The target was large ribosomal subunit protein mL49.

Target sequence: MNYIVTPPSLPYMIRRSRMHNVPVYSDIKHGNQHSTLLRKVEGDIWALNKDVKEFLLGLLGKEPPTQVNEVTGTIRIKGQFDKELKDWLLKKGF

Starting nanobody, numbered sequentially along its chain: QVQLQESGGGLVQAGGSLRLSCAASGNTVSENSNGWYRQAPGKEREFVAAILSSGSTYYADSVKGRFTISRDNAKNTVYLQMNSLKPEDTAVYYCASDLLSYWGQGTQVTVSS

Predicted structure:
């Protein structure tokens, strides 16, 4: 089944994965260093990074460190927030 | 619809303890982020504590070591255990759910010196 989703009116876009999921993933390094990875970002990735940090500041009382990769269209955020970020992106219309 | 009901506030002497409860209906606390925020008169609402769907917890620096957020999934309730209370903890405490989309009515906590 396929349908057209109107993208939000924002300076960035996040494309769904091939499985039609919001491309937010959990990652663990060294068995205990949790990261959350947001992929397939197009447009102003720095605006998205800013919005993510503001969202997490409100939710957690702090801004976790982030790493932005403009070439791959990815943002890596320290901590485990994959469900929260997915839900937040869905609420934004992605 | 999601509804949140706080309870457990009251008057307590400095050094004392209180346990706040946030009973939720219309959603499942284990599937959502839940948090506690507080607002003193004339001040902005400030973050106190959060528990994410993963079970990870976060605390404001001013309460770390004294407050503990937890949840009871069977009762669909989130708790804030507040120990070693100080007069500066005096505020209306609010619970929030679903990425700050739903809020309770607030419960007053007053800490006397």
């Amino acid at each position: 089944m396929n349908y057209i989703v109107t993208p939000p009116s924002l300076p960035y876009m996040i494309r769904r994965s091939r499985m039609h999921n919001v491309p937010v993933y959990s990652d663990i390094k060294h068995g205990n260093q949790h990261s959350t990875l947001l992929r397939k970002v197009e447009g102003d990735i720095w605006a998205l990074n800013k919005d993510v940090k503001e969202f997490l500041l409100g939710l957690l009382g702090k801004e976790p460190p982030t790493q932005v990769n403009e070439v791959t269209g990815t943002i890596r955020i320290k901590g485990q927030f994959d469900k929260e970020l997915k839900d937040w992106l869905l609420k934004k219309g992605f | 619809q999601v509804q949140l009901q706080e309870s457990g506030g009251g008057l307590v002497q400095a050094g004392g303890s209180l346990r706040l409860s946030c009973a939720a209906s219309g959603n499942t606390v284990s599937e959502n982020s839940n948090g506690w925020y507080r607002q003193a008169p004339g001040k902005e609402r400030e973050f106190v504590a959060a528990i994410l769907s993963s079970g990870s917890t976060y605390y404001a620096d001013s309460v770390k070591g004294r407050f503990t957020i937890s949840r009871d999934n069977a009762k669909n309730t989130v708790y804030l255990q507040m120990n070693s209370l100080k007069p500066e903890d005096t505020a209306v405490y609010y619970c929030a759910s679903d990425l700050l989309s739903y809020w309770g009515q607030g419960t007053q906590v007053t800490v006397s010196s």

All structures and effects on binding described here were computed, not measured.

The first round changed the binder's S to Y at position 33 in CDR1, where serine had only grazed target L59 and E84. The mutation merited a look, because it improved predicted binding, and it entered the incumbent. Y33 lay against L59 and hydrogen-bonded to its backbone, probably spanning a gap too wide for serine.

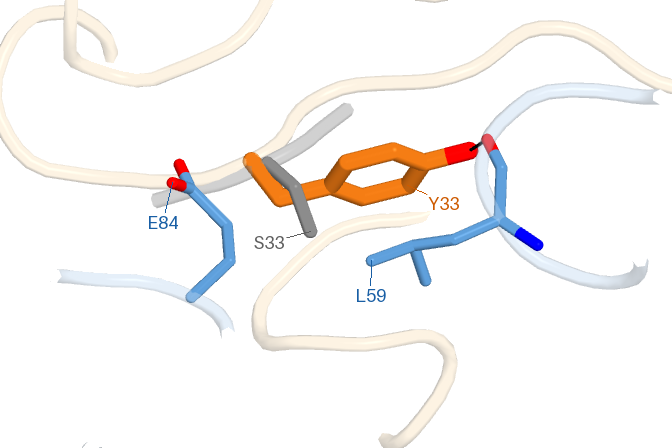
S to Y at position 33, with the old side chain gray, the new one orange, and target L59 and E84 blue. The close-ups each come from a single predicted structure, whose polar contacts are dashed; only those that persist from model to model count as bonds in the text.

Next came N to Y at position 32, a CDR1 residue that brushed target E84. It appeared inconsequential for modelled binding and was not kept. The ring merely skimmed target K83, E84 and D87, apparently burying little surface.

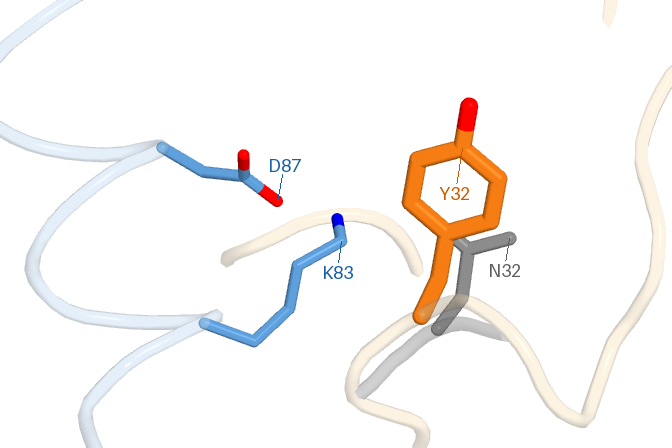
N to Y at position 32, with target K83 and D87.

Round three combined Y to I at position 33, S to E at position 53 in CDR2, and D to N at position 98 in CDR3. Y33 had hydrogen-bonded to target L59 and S53 to target E84, while D98 formed a salt bridge with target K91. With these mutations, affinity was expected to fall sharply, so the incumbent stayed. E53 paired with target K83 but approached the like-charged E84 and D87. I33 lost the hydrogen bond, and N98 traded its salt bridge for a backbone hydrogen bond. Any of these could have contributed.

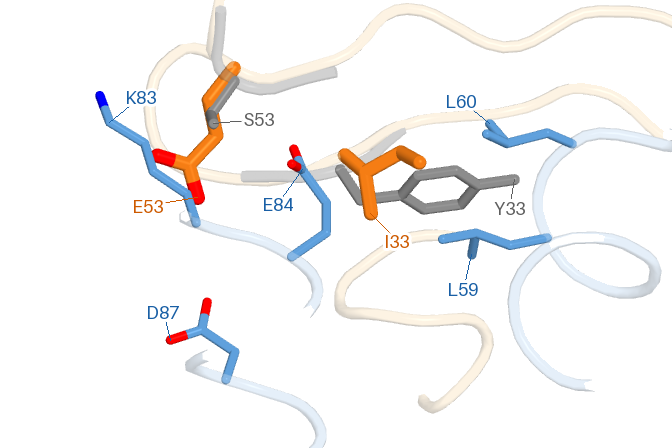
S to E at position 53 and Y to I at position 33, with target L59, L60, K83, E84 and D87.

Round four tested Y to I at position 33 alone, replacing the ring that rested on target L59. Introduced into the incumbent, it greatly impaired predicted binding and was dropped. Isoleucine touched target L59 and E84 but could not hydrogen-bond, suggesting that nonpolar contact alone was insufficient here.

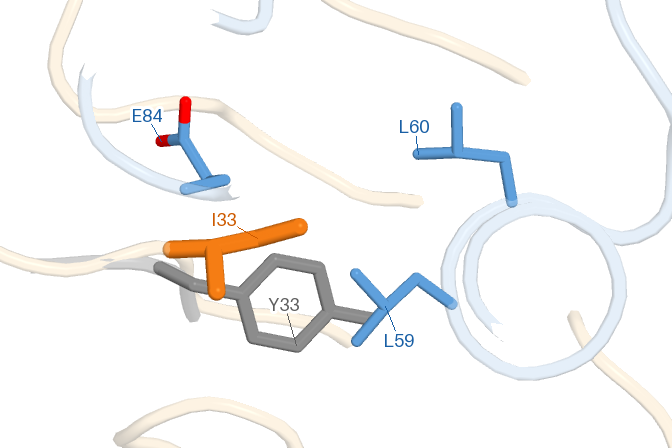
Y to I at position 33, with target L59, L60 and E84.

D to Q at position 98 replaced the salt-bridge partner of target K91. It was instructive because computed binding hardly moved, leaving the incumbent in place. Q98 made only glancing contact with K91, so the salt bridge probably contributed little.

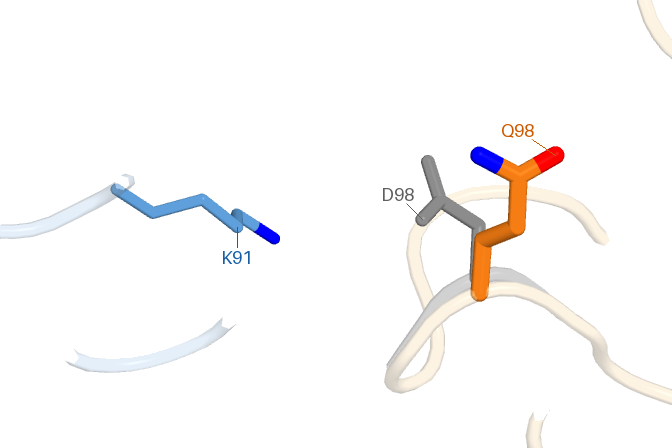
D to Q at position 98, with target K91.

Round six joined Y to F at position 58 in CDR2 with two CDR3 mutations, L to F at position 99 and S to N at position 101. Y58 had touched target L60 and K62, L99 had nestled among target F55, L59, E84, D87, W88 and K91, and S101 had hydrogen-bonded to that lysine. The set appeared highly detrimental to predicted binding and was discarded. F58 added target F81, but F99 lost E84 and W88, and N101 lost the hydrogen bond. The rigid ring at 99 may have fitted poorly, though it was not tested alone.

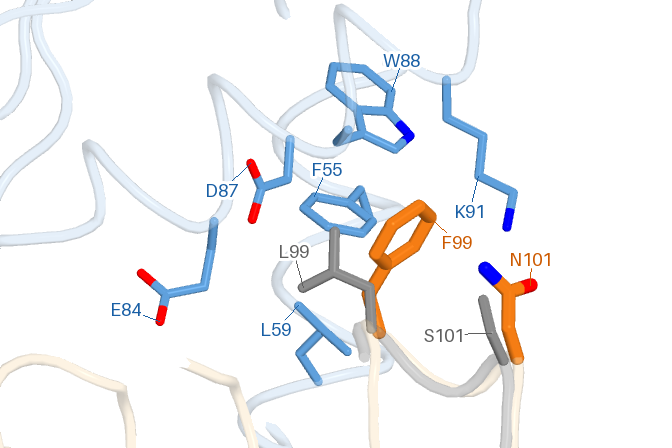
L to F at position 99 and S to N at position 101, with target F55, L59, E84, D87, W88 and K91.

L to N at position 52 altered a CDR2 residue seated against target L60, F81 and E84. With this mutation, affinity was predicted to drop steeply, and leucine was retained. N52 hydrogen-bonded to the backbone of target Q80 but left L60 and F81, probably a poor exchange for covering a hydrophobic patch.

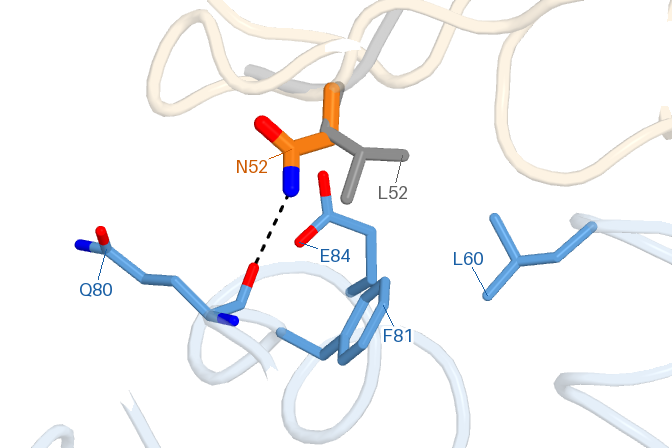
L to N at position 52, with target L60, Q80, F81 and E84.

Round eight tried Y to N at position 33, again replacing the tyrosine bonded to target L59. In this binder, it severely weakened modelled binding and was set aside. The pose shifted, with N33 bonding to target E84 and the Q80 backbone. Those bonds apparently could not substitute for tyrosine's hold on L59.

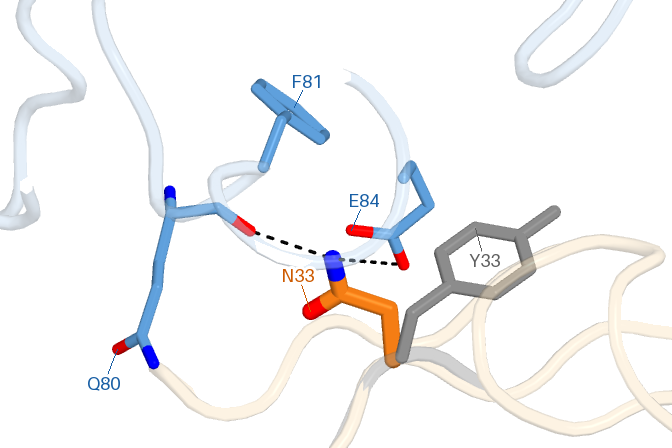
Y to N at position 33, with the old binder laid onto the new pose beside target Q80, F81 and E84.

L to N at position 99 replaced the leucine lying among target F55, L59, E84, D87, W88 and K91. It deserved attention because it improved predicted binding, and it joined the incumbent. N99 stayed against F55, L59 and E84 and hydrogen-bonded to the E84 backbone, while binder N32 gained a hydrogen bond to target K83. A compact amide seemed to suit this partly polar site.

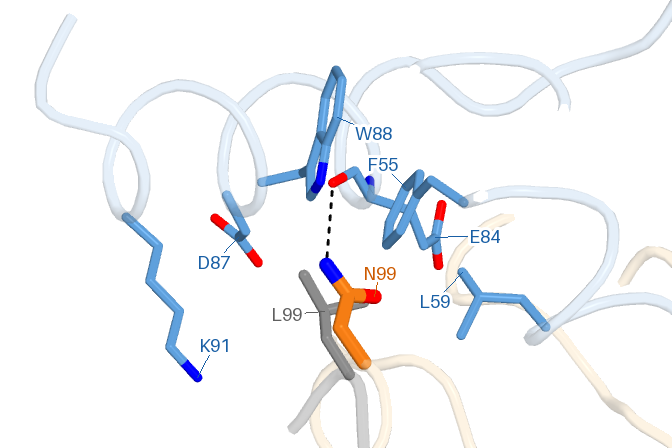
L to N at position 99, with target F55, L59, E84, D87, W88 and K91.

Round ten changed S to R at position 54 in CDR2, where serine leaned on target Q80. This appeared to matter little for computed binding and was not adopted. R54 kept that contact and added a salt bridge to target D82, whose benefit may have been offset by the cost of shedding water.

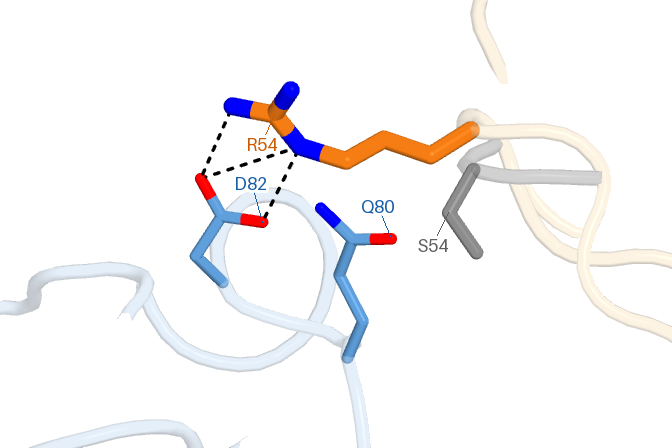
S to R at position 54, with target Q80 and D82.

L to S at position 52 replaced the leucine touching target L60, F81 and E84. Given this mutation, affinity was expected to decrease greatly, and the incumbent stood. Serine scarcely reached target Q80 and E84, again suggesting that the hydrophobic patch needed a large nonpolar partner.

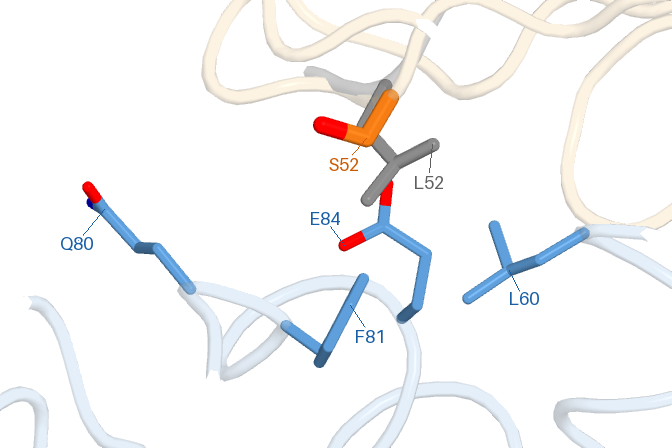
L to S at position 52, with target L60, Q80, F81 and E84.

Y to N at position 58 removed a ring that lay on target L60 and K62. Once introduced, it had essentially no effect on predicted binding, and tyrosine stayed. N58 still met L60, so the ring and its K62 contact seemed dispensable.

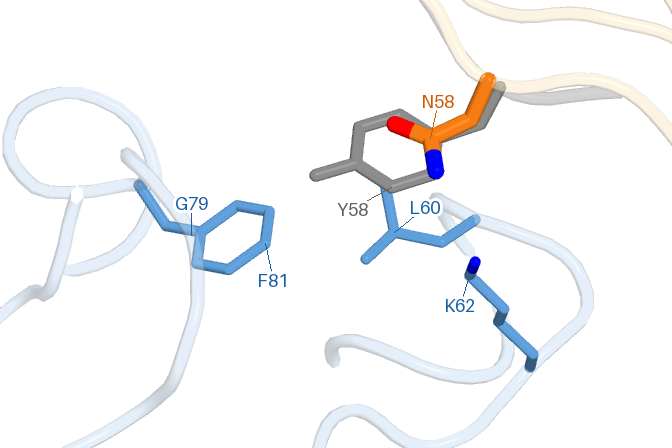
Y to N at position 58, with target L60, K62, G79 and F81.

Round thirteen combined L to E at position 52, S to R at position 54 and N to R at position 99. L52 had contacted target L60, F81 and E84, S54 target Q80, and N99 target F55, L59 and E84. The trio was notable because it badly impaired predicted binding, and it was rejected. The binder could not be placed reliably, so contacts offered no explanation, although a charge at 52 would plausibly suit the hydrophobic patch poorly.

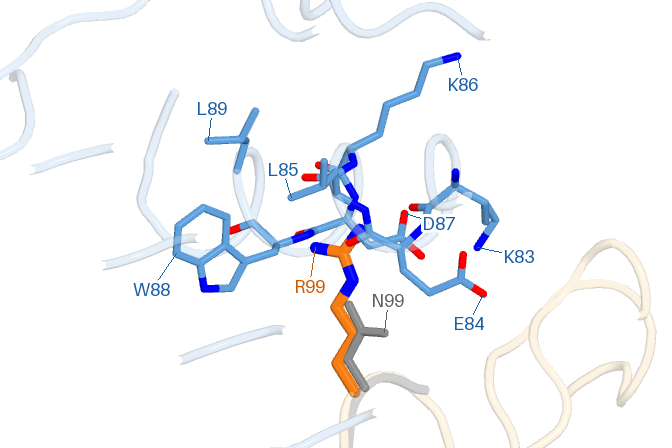
N to R at position 99, with the variant laid onto the earlier pose beside target residues K83 through L89.

A to I at position 50 enlarged a CDR2 residue that just reached target L59. It appeared very harmful to modelled binding and was not kept. No dependable pose emerged, so crowding by the branched side chain was only a guess.

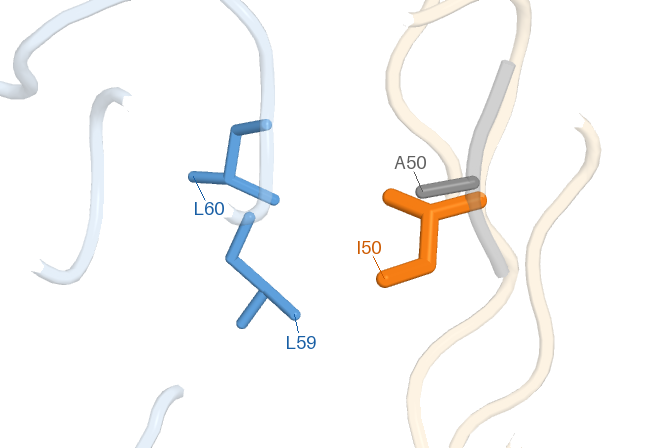
A to I at position 50, with target L59 and L60.

Round fifteen brought together A to S at position 50, L to F at position 52 and S to R at position 54. A50 had grazed target L59, L52 had covered target L60, F81 and E84, and S54 had touched target Q80. With these mutations, affinity was predicted to increase, and all three entered the incumbent. S50 hydrogen-bonded to the L59 backbone, F52 added L59 to leucine's contacts, and R54 formed a salt bridge with target D82. Since R54 alone had changed little, the gain probably involved S50, F52 or both.

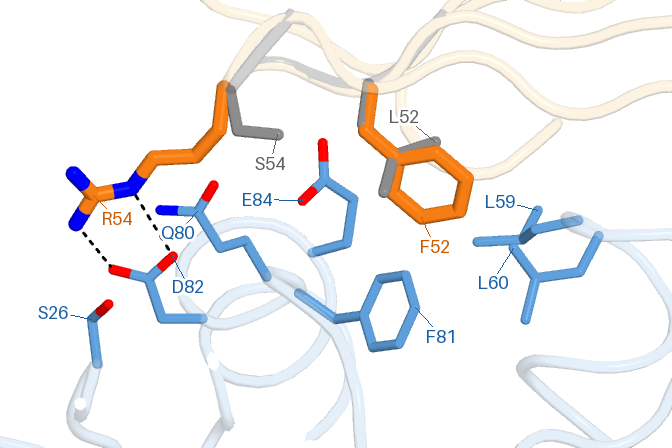
L to F at position 52 and S to R at position 54, with target S26, L59, L60, Q80, F81, D82 and E84.

Round sixteen made N to K at position 32, Y to H at position 33 and F to L at position 52. N32 had hydrogen-bonded to target K83, Y33 had engaged target L59 and E84, and F52 had spanned target L59, L60, F81 and E84. Introduced together, the mutations impaired predicted binding and were dropped. H33 preserved the bond to the L59 backbone but lost E84, K32 lost the K83 bond, and L52 covered only L60 and F81. These losses probably mattered, though their shares could not be separated.

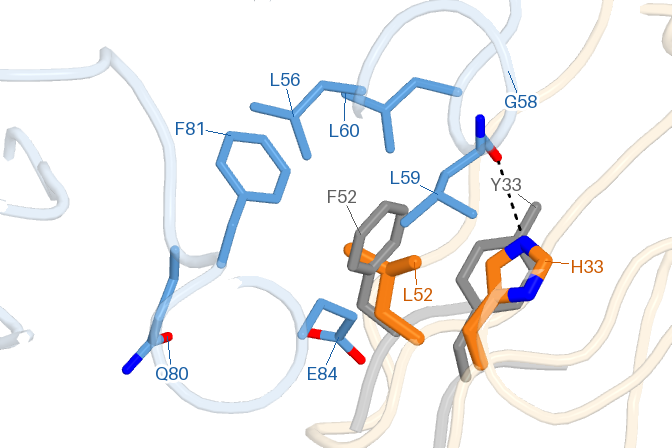
F to L at position 52 and Y to H at position 33, with target residues including L59, L60, F81 and E84.

The best design came from round fifteen and was predicted to bind far better than the start, with a confidently modelled interface. It carried S to Y at position 33, A to S at position 50, L to F at position 52, S to R at position 54 and L to N at position 99.

Final sequence: QVQLQESGGGLVQAGGSLRLSCAASGNTVSENYNGWYRQAPGKEREFVASIFSRGSTYYADSVKGRFTISRDNAKNTVYLQMNSLKPEDTAVYYCASDNLSYWGQGTQVTVSS

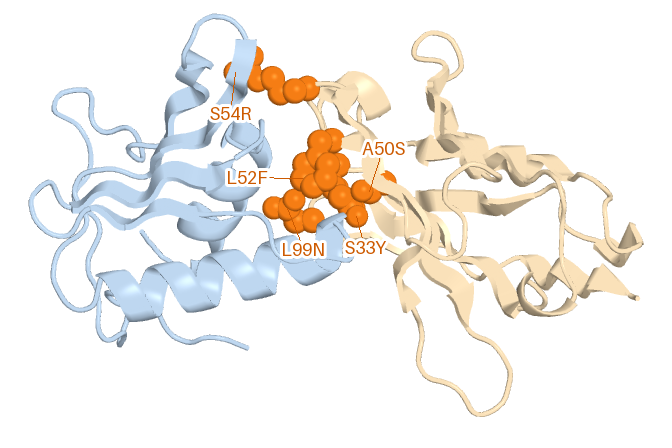
The whole final complex, with the target pale blue, the binder pale orange, and side chains that differ from the start as orange spheres.

Overall, the predictions favored a binder that covered the target's hydrophobic L59, L60 and F81 while hydrogen-bonding to nearby backbone. On the binder, that meant tyrosine at 33 to reach the target's L59 backbone, a large nonpolar residue at 52, and a compact asparagine at 99 to bond with the target's E84 backbone. Position 50 suited a small residue, with serine appearing in the best combination. Binder E31, Y37, F47, S53 and L100 also lined the interface but were never tested individually. Single mutations at 32, 54, 58 and 98 mattered little, even when they made or broke a salt bridge.

The predictions disfavored isoleucine or asparagine at 33, small polar residues at 52 and isoleucine at 50. Glutamate at 52 or 53 and phenylalanine or arginine at 99 also warranted caution, although each was seen only alongside other mutations.